# Designing a minibinder against a metallo-beta-lactamase domain protein

Target, a metallo-beta-lactamase domain-containing protein from the TACK group: MHYFKGLYLGRILNSGFVIASGSASFIIDPTVWVFEGEWNYREDLLEKIIEYLEKMPRPLHVFVTHEHKDHADIKVLEILQRHFSARIYVPAGIKNVILKASLFLTSLHPVNIGDTIKAGSLKIKALKGGDTANALSYLVEAWKKTIYFAGDQFSEWQEITVDYIVLPLWFIIEMHDNFEKALEKVKCKKIILSHFNSKYQETAIEKVKKELGEKIIVLNEFSDLIML

Starting binder, 91 residues: GYERFVRRIEAARTDEEVKVVTADMIVVAEGRMQRVFGPIGDTRHAEAERRAERLMRELIRLYERPRLEGRARTERVFREIMRIADAAAAS

Here is the predicted structure of the unmutated complex.
Amino acid sequence: MHYFKGLYLGRILNSGFVIASGSASFIIDPTVWVFEGEWNYREDLLEKIIEYLEKMPRPLHVFVTHEHKDHADIKVLEILQRHFSARIYVPAGIKNVILKASLFLTSLHPVNIGDTIKAGSLKIKALKGGDTANALSYLVEAWKKTIYFAGDQFSEWQEITVDYIVLPLWFIIEMHDNFEKALEKVKCKKIILSHFNSKYQETAIEKVKKELGEKIIVLNEFSDLIML
Amino acid sequence: GYERFVRRIEAARTDEEVKVVTADMIVVAEGRMQRVFGPIGDTRHAEAERRAERLMRELIRLYERPRLEGRARTERVFREIMRIADAAAAS
């Protein structure tokens, strides 16, 4: 068993991330949906997710924010439960939608706003999300550091201070002049970019990197872990 | 909002400036389409989604061959994607 002294971040695909800390892993919105001019389901990358996550400390704790296809990837959830015996956590309001869409998922752990889940040294607090009526956002804490997985819409953000916020590329570009005003609710040291394809959206990503400089962290798909 | 991207495409003076704005437009339009058409099992807007996808393919073609003389077409395509998505979200 590998022990992660600190809080280590990696990116899977799109808005999917892993946090390795101590002897457990937090995984959020794992998927093989990829935008490459259109949304494609990359079944050829399912084995790559397995290979990537084999390197992560077990048990795996897998969290879903909401019921959009690129965040609640049923086949990936089935594989993680079967191969890793992963514990899967979903917003309580979408548990039945996910179970109905699956032939093989045997159990899901429902999560409500205000719930706190402990995964080894990781503490995960569920907050209201803005993506759908049943959406959650997640505040992850370990080693005196905090990461806020805010989801796809900021309108439901709570007033908090965190070390890192995870934000989608489209939000940063769309909100531009209002971006800094939106972040007055959630004060942060750095932004982690999500919801992008590094090979397809290079022009937009490079522009955002130039504009935000050291404030933004951009991880490629299936990235090496970085210590936060 | 979206008027900022329209102003930027109208102000572009080079093919490269058109490319940068069009790349941003694609990101924004894709994000809006995902928010509106993305729910698992929701088929209420299937026809609107198909129309928006055709326009997205056209916006991508404009991005791949960015030209100053294509600014008006780029603007019209982007606006129509956003209008379709907004109409679907309101229904």

The site combines helical residues of the target (L169, W170, I173, E174, T203, K207), aromatic residues on strands (F35, W39), and loops that include G37, E67 to D70, and Y200. The binder lays helix 2 across it, with helices 1 and 3 and a loop also making contact.

All structures here, and all verdicts on whether a mutation helps, harms or preserves binding, come from computation rather than measurement. Each mutant is compared with the baseline, meaning the best design up to that point.

## Helix 2 near the target's W170 and E174

The first mutant, G to I at position 31 in helix 2, ranks far lower. Glycine only grazes the target's W170, while isoleucine presses against D152, W170 and H195, and the binder's R35 loses its salt bridge to E174. The branched side chain probably crowds a spot where the helix needs to lie close.

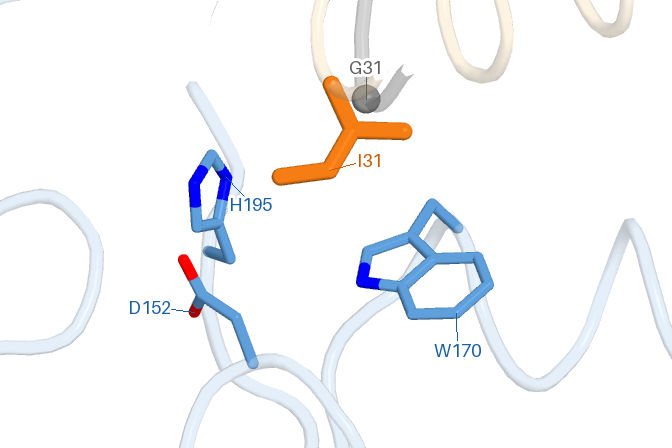
G to I at position 31 beside target D152, W170 and H195, with the old side chain in gray, the new one in orange and target residues in blue. In every panel, a dashed line is a polar contact in that particular model; the discussion ignores those that don't recur across predictions.

R to K at position 32, next along the helix, leaves computed binding about level. Arginine hardly reaches the target's E174, and lysine has no consistent partner, so there seems little to lose. The baseline keeps arginine.

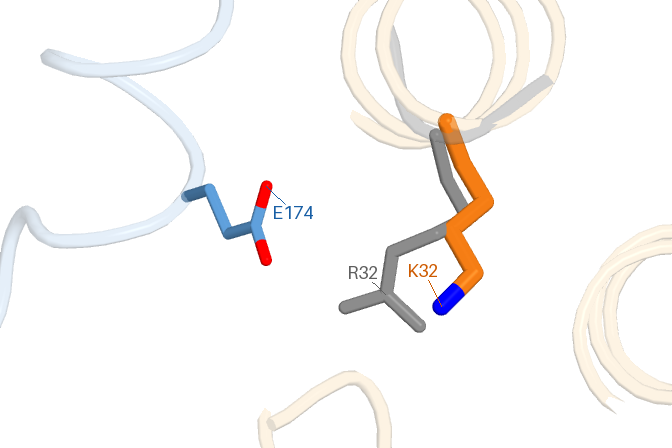
R to K at position 32, with target E174.

With R to K at position 35, computed binding goes down. This helix 2 arginine rests against the target's Q153 and W170 and forms a salt bridge with E174, whereas lysine merely brushes H68 and Q153. The charge is unchanged, so arginine's reach and flat guanidinium group are likely what count.

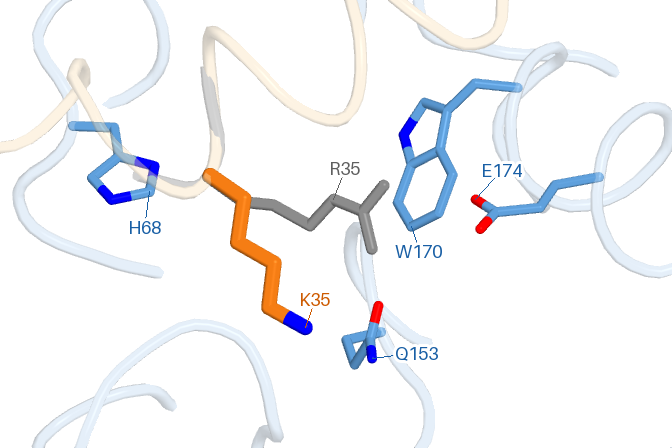
R to K at position 35, with target H68, Q153, W170 and E174.

## The binder loop and the rim of the site

I to V at position 40, in the loop after helix 2, gives a poorer predicted binder. Both residues make a backbone hydrogen bond with the target's E67. Isoleucine also nestles against E67, K69, A72 and V97, but valine keeps only K69, suggesting that it is too short to fill the space.

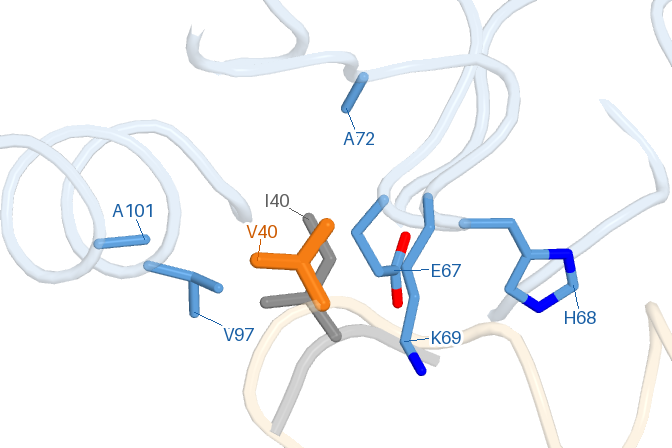
I to V at position 40, with target E67, K69, A72 and V97.

For A to F at position 23, the predicted effect is strongly negative. This helix 2 alanine sits against the target's T203. The mutant cannot be placed reliably on the target, so its contacts are unknown, but a ring may simply not fit.

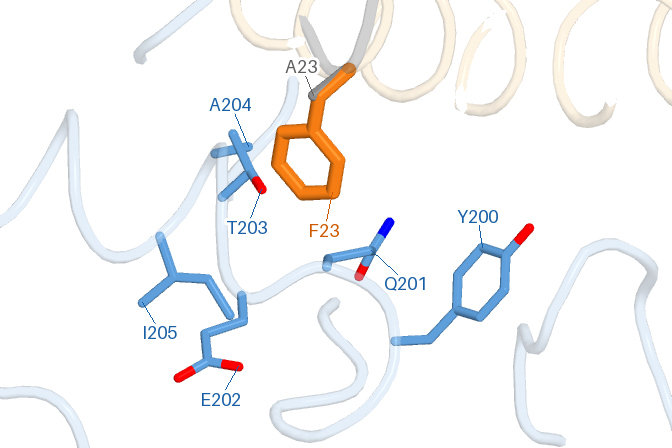
A to F at position 23, overlaid on the earlier design's pose, with target Y200 through I205.

I to Y at position 60, in helix 3, improves the modelled interface. Isoleucine contacts the target's G37, and tyrosine keeps that contact while reaching Y200. Elsewhere, binder E49 gains a salt bridge with target K69, and binder R57 meets target E38. The longer aromatic side chain plausibly spans a gap and settles helix 3 onto the surface. Y60 joins the baseline.

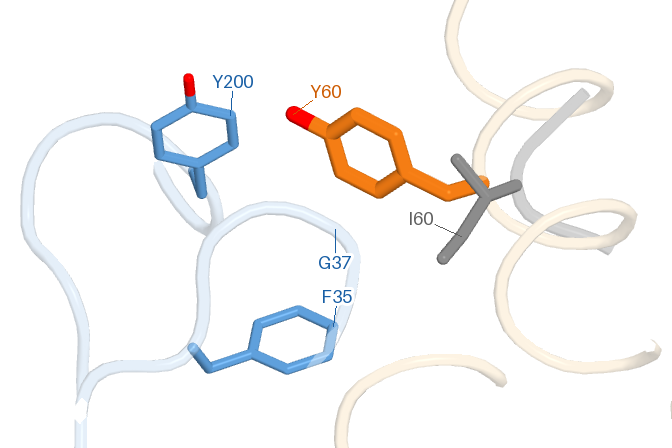
I to Y at position 60, with target F35, G37 and Y200.

## Helix 2 from K69 to K207

The mutant with D to N at position 24 ranks lower. Asparagine still lies against the target's I173 but gives up aspartate's salt bridge with K207. Since the two side chains are nearly the same shape, the missing charge is the likely cause.

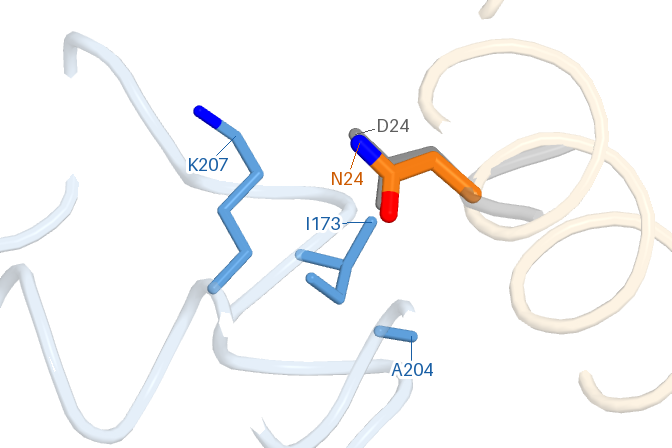
D to N at position 24, with target I173, A204 and K207.

After F to E at position 37, the modelled interface deteriorates. Phenylalanine only skims the target's K69, while glutamate brings a negative charge near D70, which probably repels it. Contacts shift more widely too: the binder's R4 and R32 gain salt bridges, but its R35 lets go of target W170 and E174, and its Q34 leaves W39.

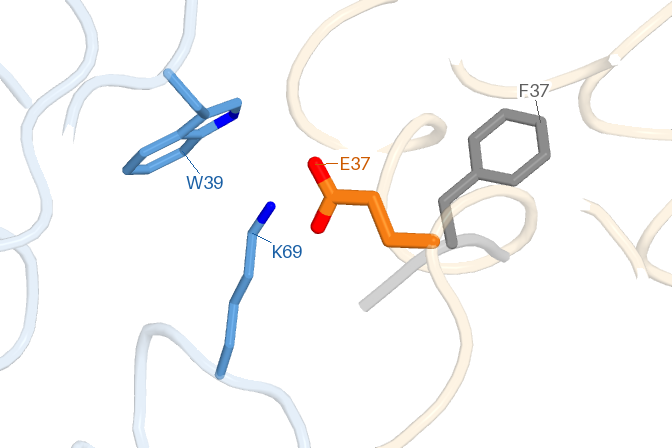
F to E at position 37, with target W39 and K69.

A to E at position 23 sends computed binding sharply down. Where alanine just rests on the target's T203, glutamate contacts Q201, T203 and A204, and hydrogen-bonds to T203 and the nearby backbone. However, the binder's Y63 loses both its packing and its hydrogen bond with T203. As with phenylalanine, size may be the problem, and the added hydrogen bonds do not compensate.

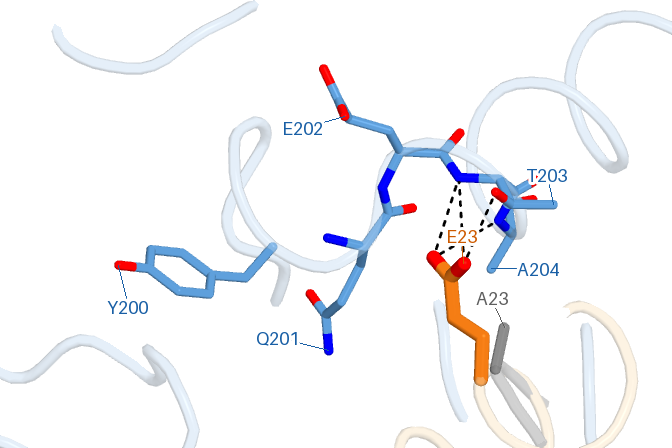
A to E at position 23, with target Q201, E202, T203 and A204.

V to K at position 27 makes a much poorer predicted binder. Valine sits in a hydrophobic patch formed by the target's L169, W170 and I173. No trustworthy arrangement emerges for the lysine mutant, presumably because burying a charge there is costly.

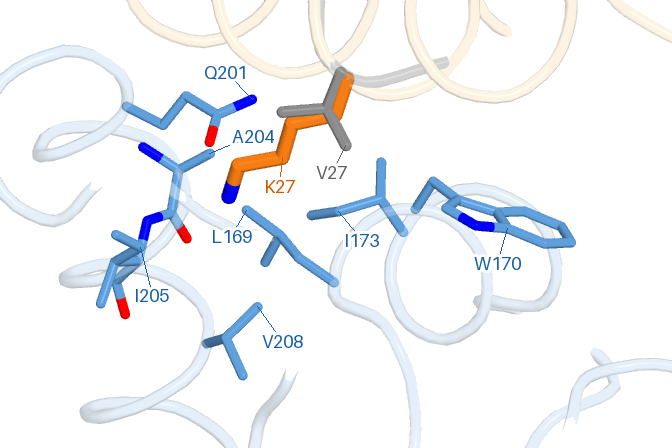
V to K at position 27, overlaid on the earlier design's pose, with target L169, W170 and I173.

A to K at position 23 ranks far lower. Alanine's snug contact with the target's T203 gives way to a complex too uncertain to interpret. Aromatic, acidic and basic replacements have all fared badly here, which points to lack of room more than to any one chemistry.

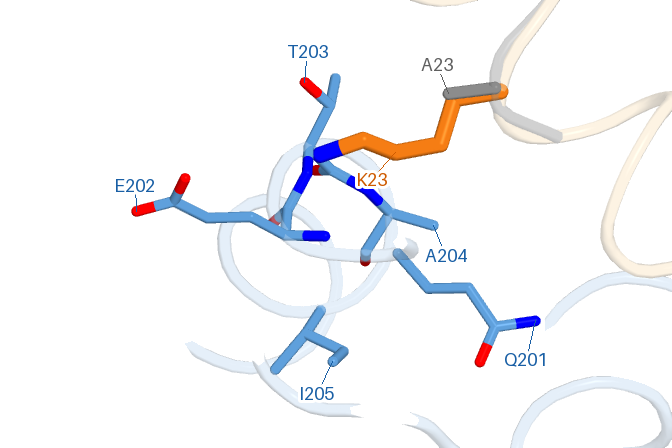
A to K at position 23, overlaid on the earlier design's pose, with target Q201 through I205.

## Contacts around the target's I173 and W39

F to Y at position 5, in helix 1, has an essentially neutral predicted effect. Either ring lies against the target's I173, so the hydroxyl appears to be tolerated without adding much. F5 stays in the baseline.

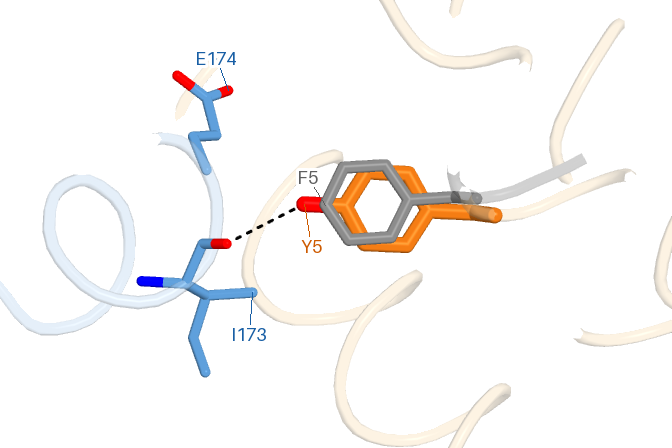
F to Y at position 5, with target I173 and E174.

The mutant with E to D at position 30 ranks about the same. The shorter acid on helix 2 still contacts the target's F35 and W39 and hydrogen-bonds to W39, which probably explains the tie. The baseline retains glutamate.

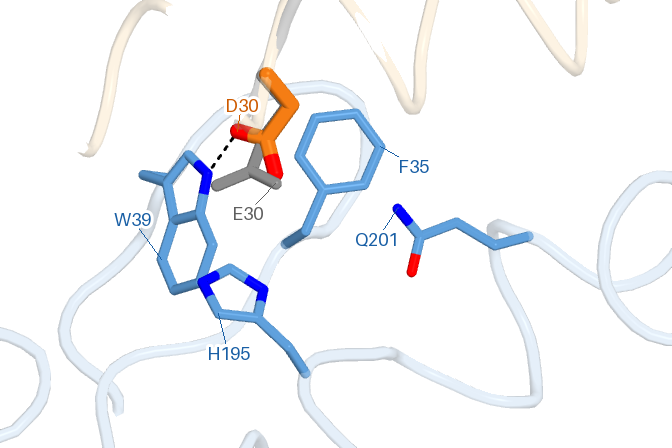
E to D at position 30, with target F35, W39, H195 and Q201.

With D to W at position 24, the modelled interface deteriorates badly. Tryptophan spreads over the target's I173, H176 and K207, but cannot form aspartate's salt bridge with K207. Asparagine lacks that bridge too, and the larger drop here may reflect the added bulk.

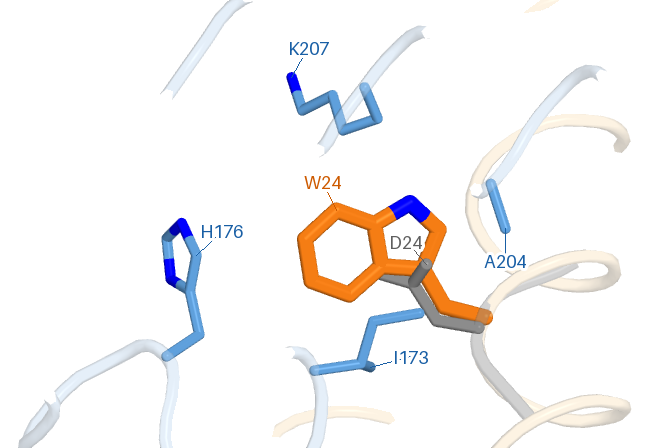
D to W at position 24, with target I173, H176, A204 and K207.

## The binder loop and helix 3

I to Y at position 40 lowers computed binding. In the current baseline, isoleucine touches the target's E67, K69, A72, I74 and V97. Tyrosine retains only K69 and I74, and the backbone hydrogen bond to E67 disappears. Taken with the valine result, this suggests a niche that suits isoleucine's particular size and shape.

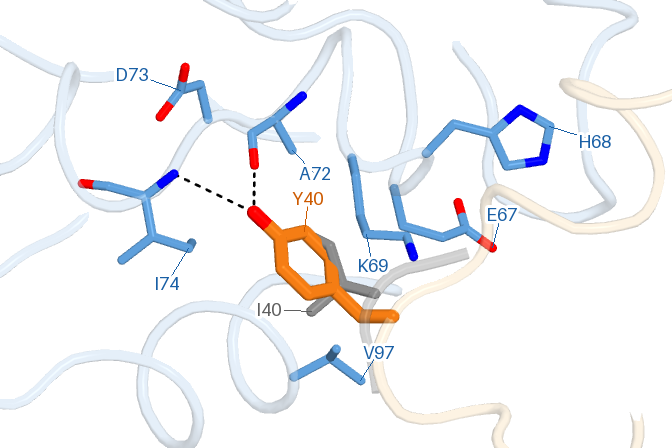
I to Y at position 40, with target E67, K69, A72, I74 and V97.

For E to Q at position 53, in helix 3, the predicted effect is positive. Glutamate has no lasting contact with the target, whereas glutamine hydrogen-bonds to the backbone of W39. The binder's E30 also gains hydrogen bonds involving W39 and Q201. An amide can donate a hydrogen bond where a carboxylate cannot, and removing a negative charge near the target's E38 may help as well. Q53 is carried forward.

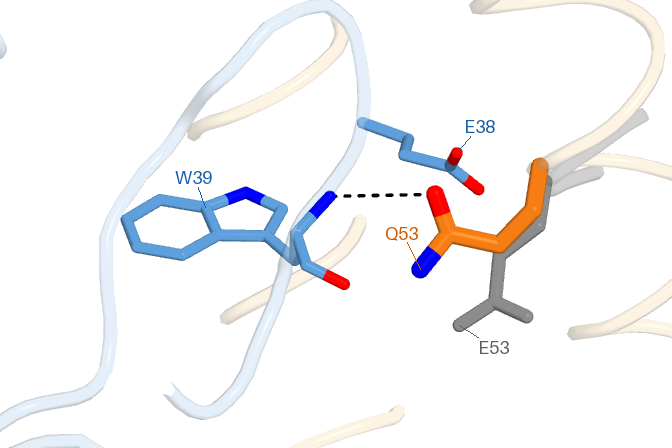
E to Q at position 53, with target E38 and W39.

## What the target favors

The best design carries I to Y at position 60 and E to Q at position 53. It ranks far higher than the starting binder, and its interface is modelled with confidence.

Final sequence: GYERFVRRIEAARTDEEVKVVTADMIVVAEGRMQRVFGPIGDTRHAEAERRAQRLMRELYRLYERPRLEGRARTERVFREIMRIADAAAAS

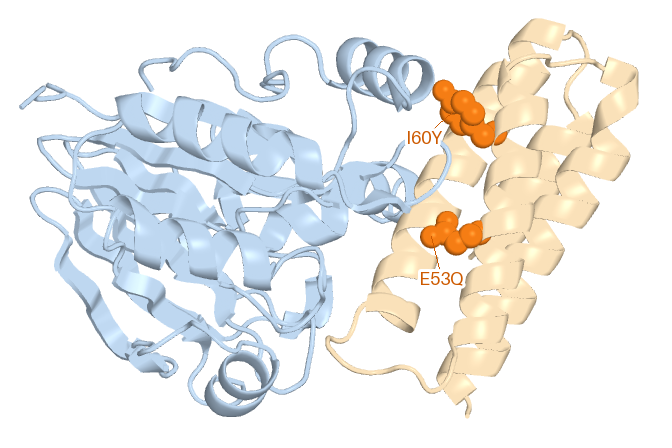
The whole final complex, with the target in pale blue, the binder in pale orange and the side chains that differ from the start as orange spheres.

Along helix 2, the predictions favor small residues at positions 23 and 31, a hydrophobic valine at 27 against the target's L169, W170 and I173, aspartate at 24 for K207, and arginine at 35 for W170 and E174. In the loop, they favor isoleucine at 40, with its backbone bonded to the target's E67. On helix 3, they favor tyrosine at 60 reaching the target's G37 and Y200, and glutamine at 53 bonding to the W39 backbone. Binder positions 5, 30 and 32 tolerate the conservative swaps tried.

The predictions argue against bulk at binder positions 23, 24 and 31, a charge in the hydrophobic patch at 27, and an acid at 37 near the target's D70. Extra contacts deserve caution when they come at the expense of the K207 or E174 salt bridges, or of the hold that the binder's Y63 has on T203.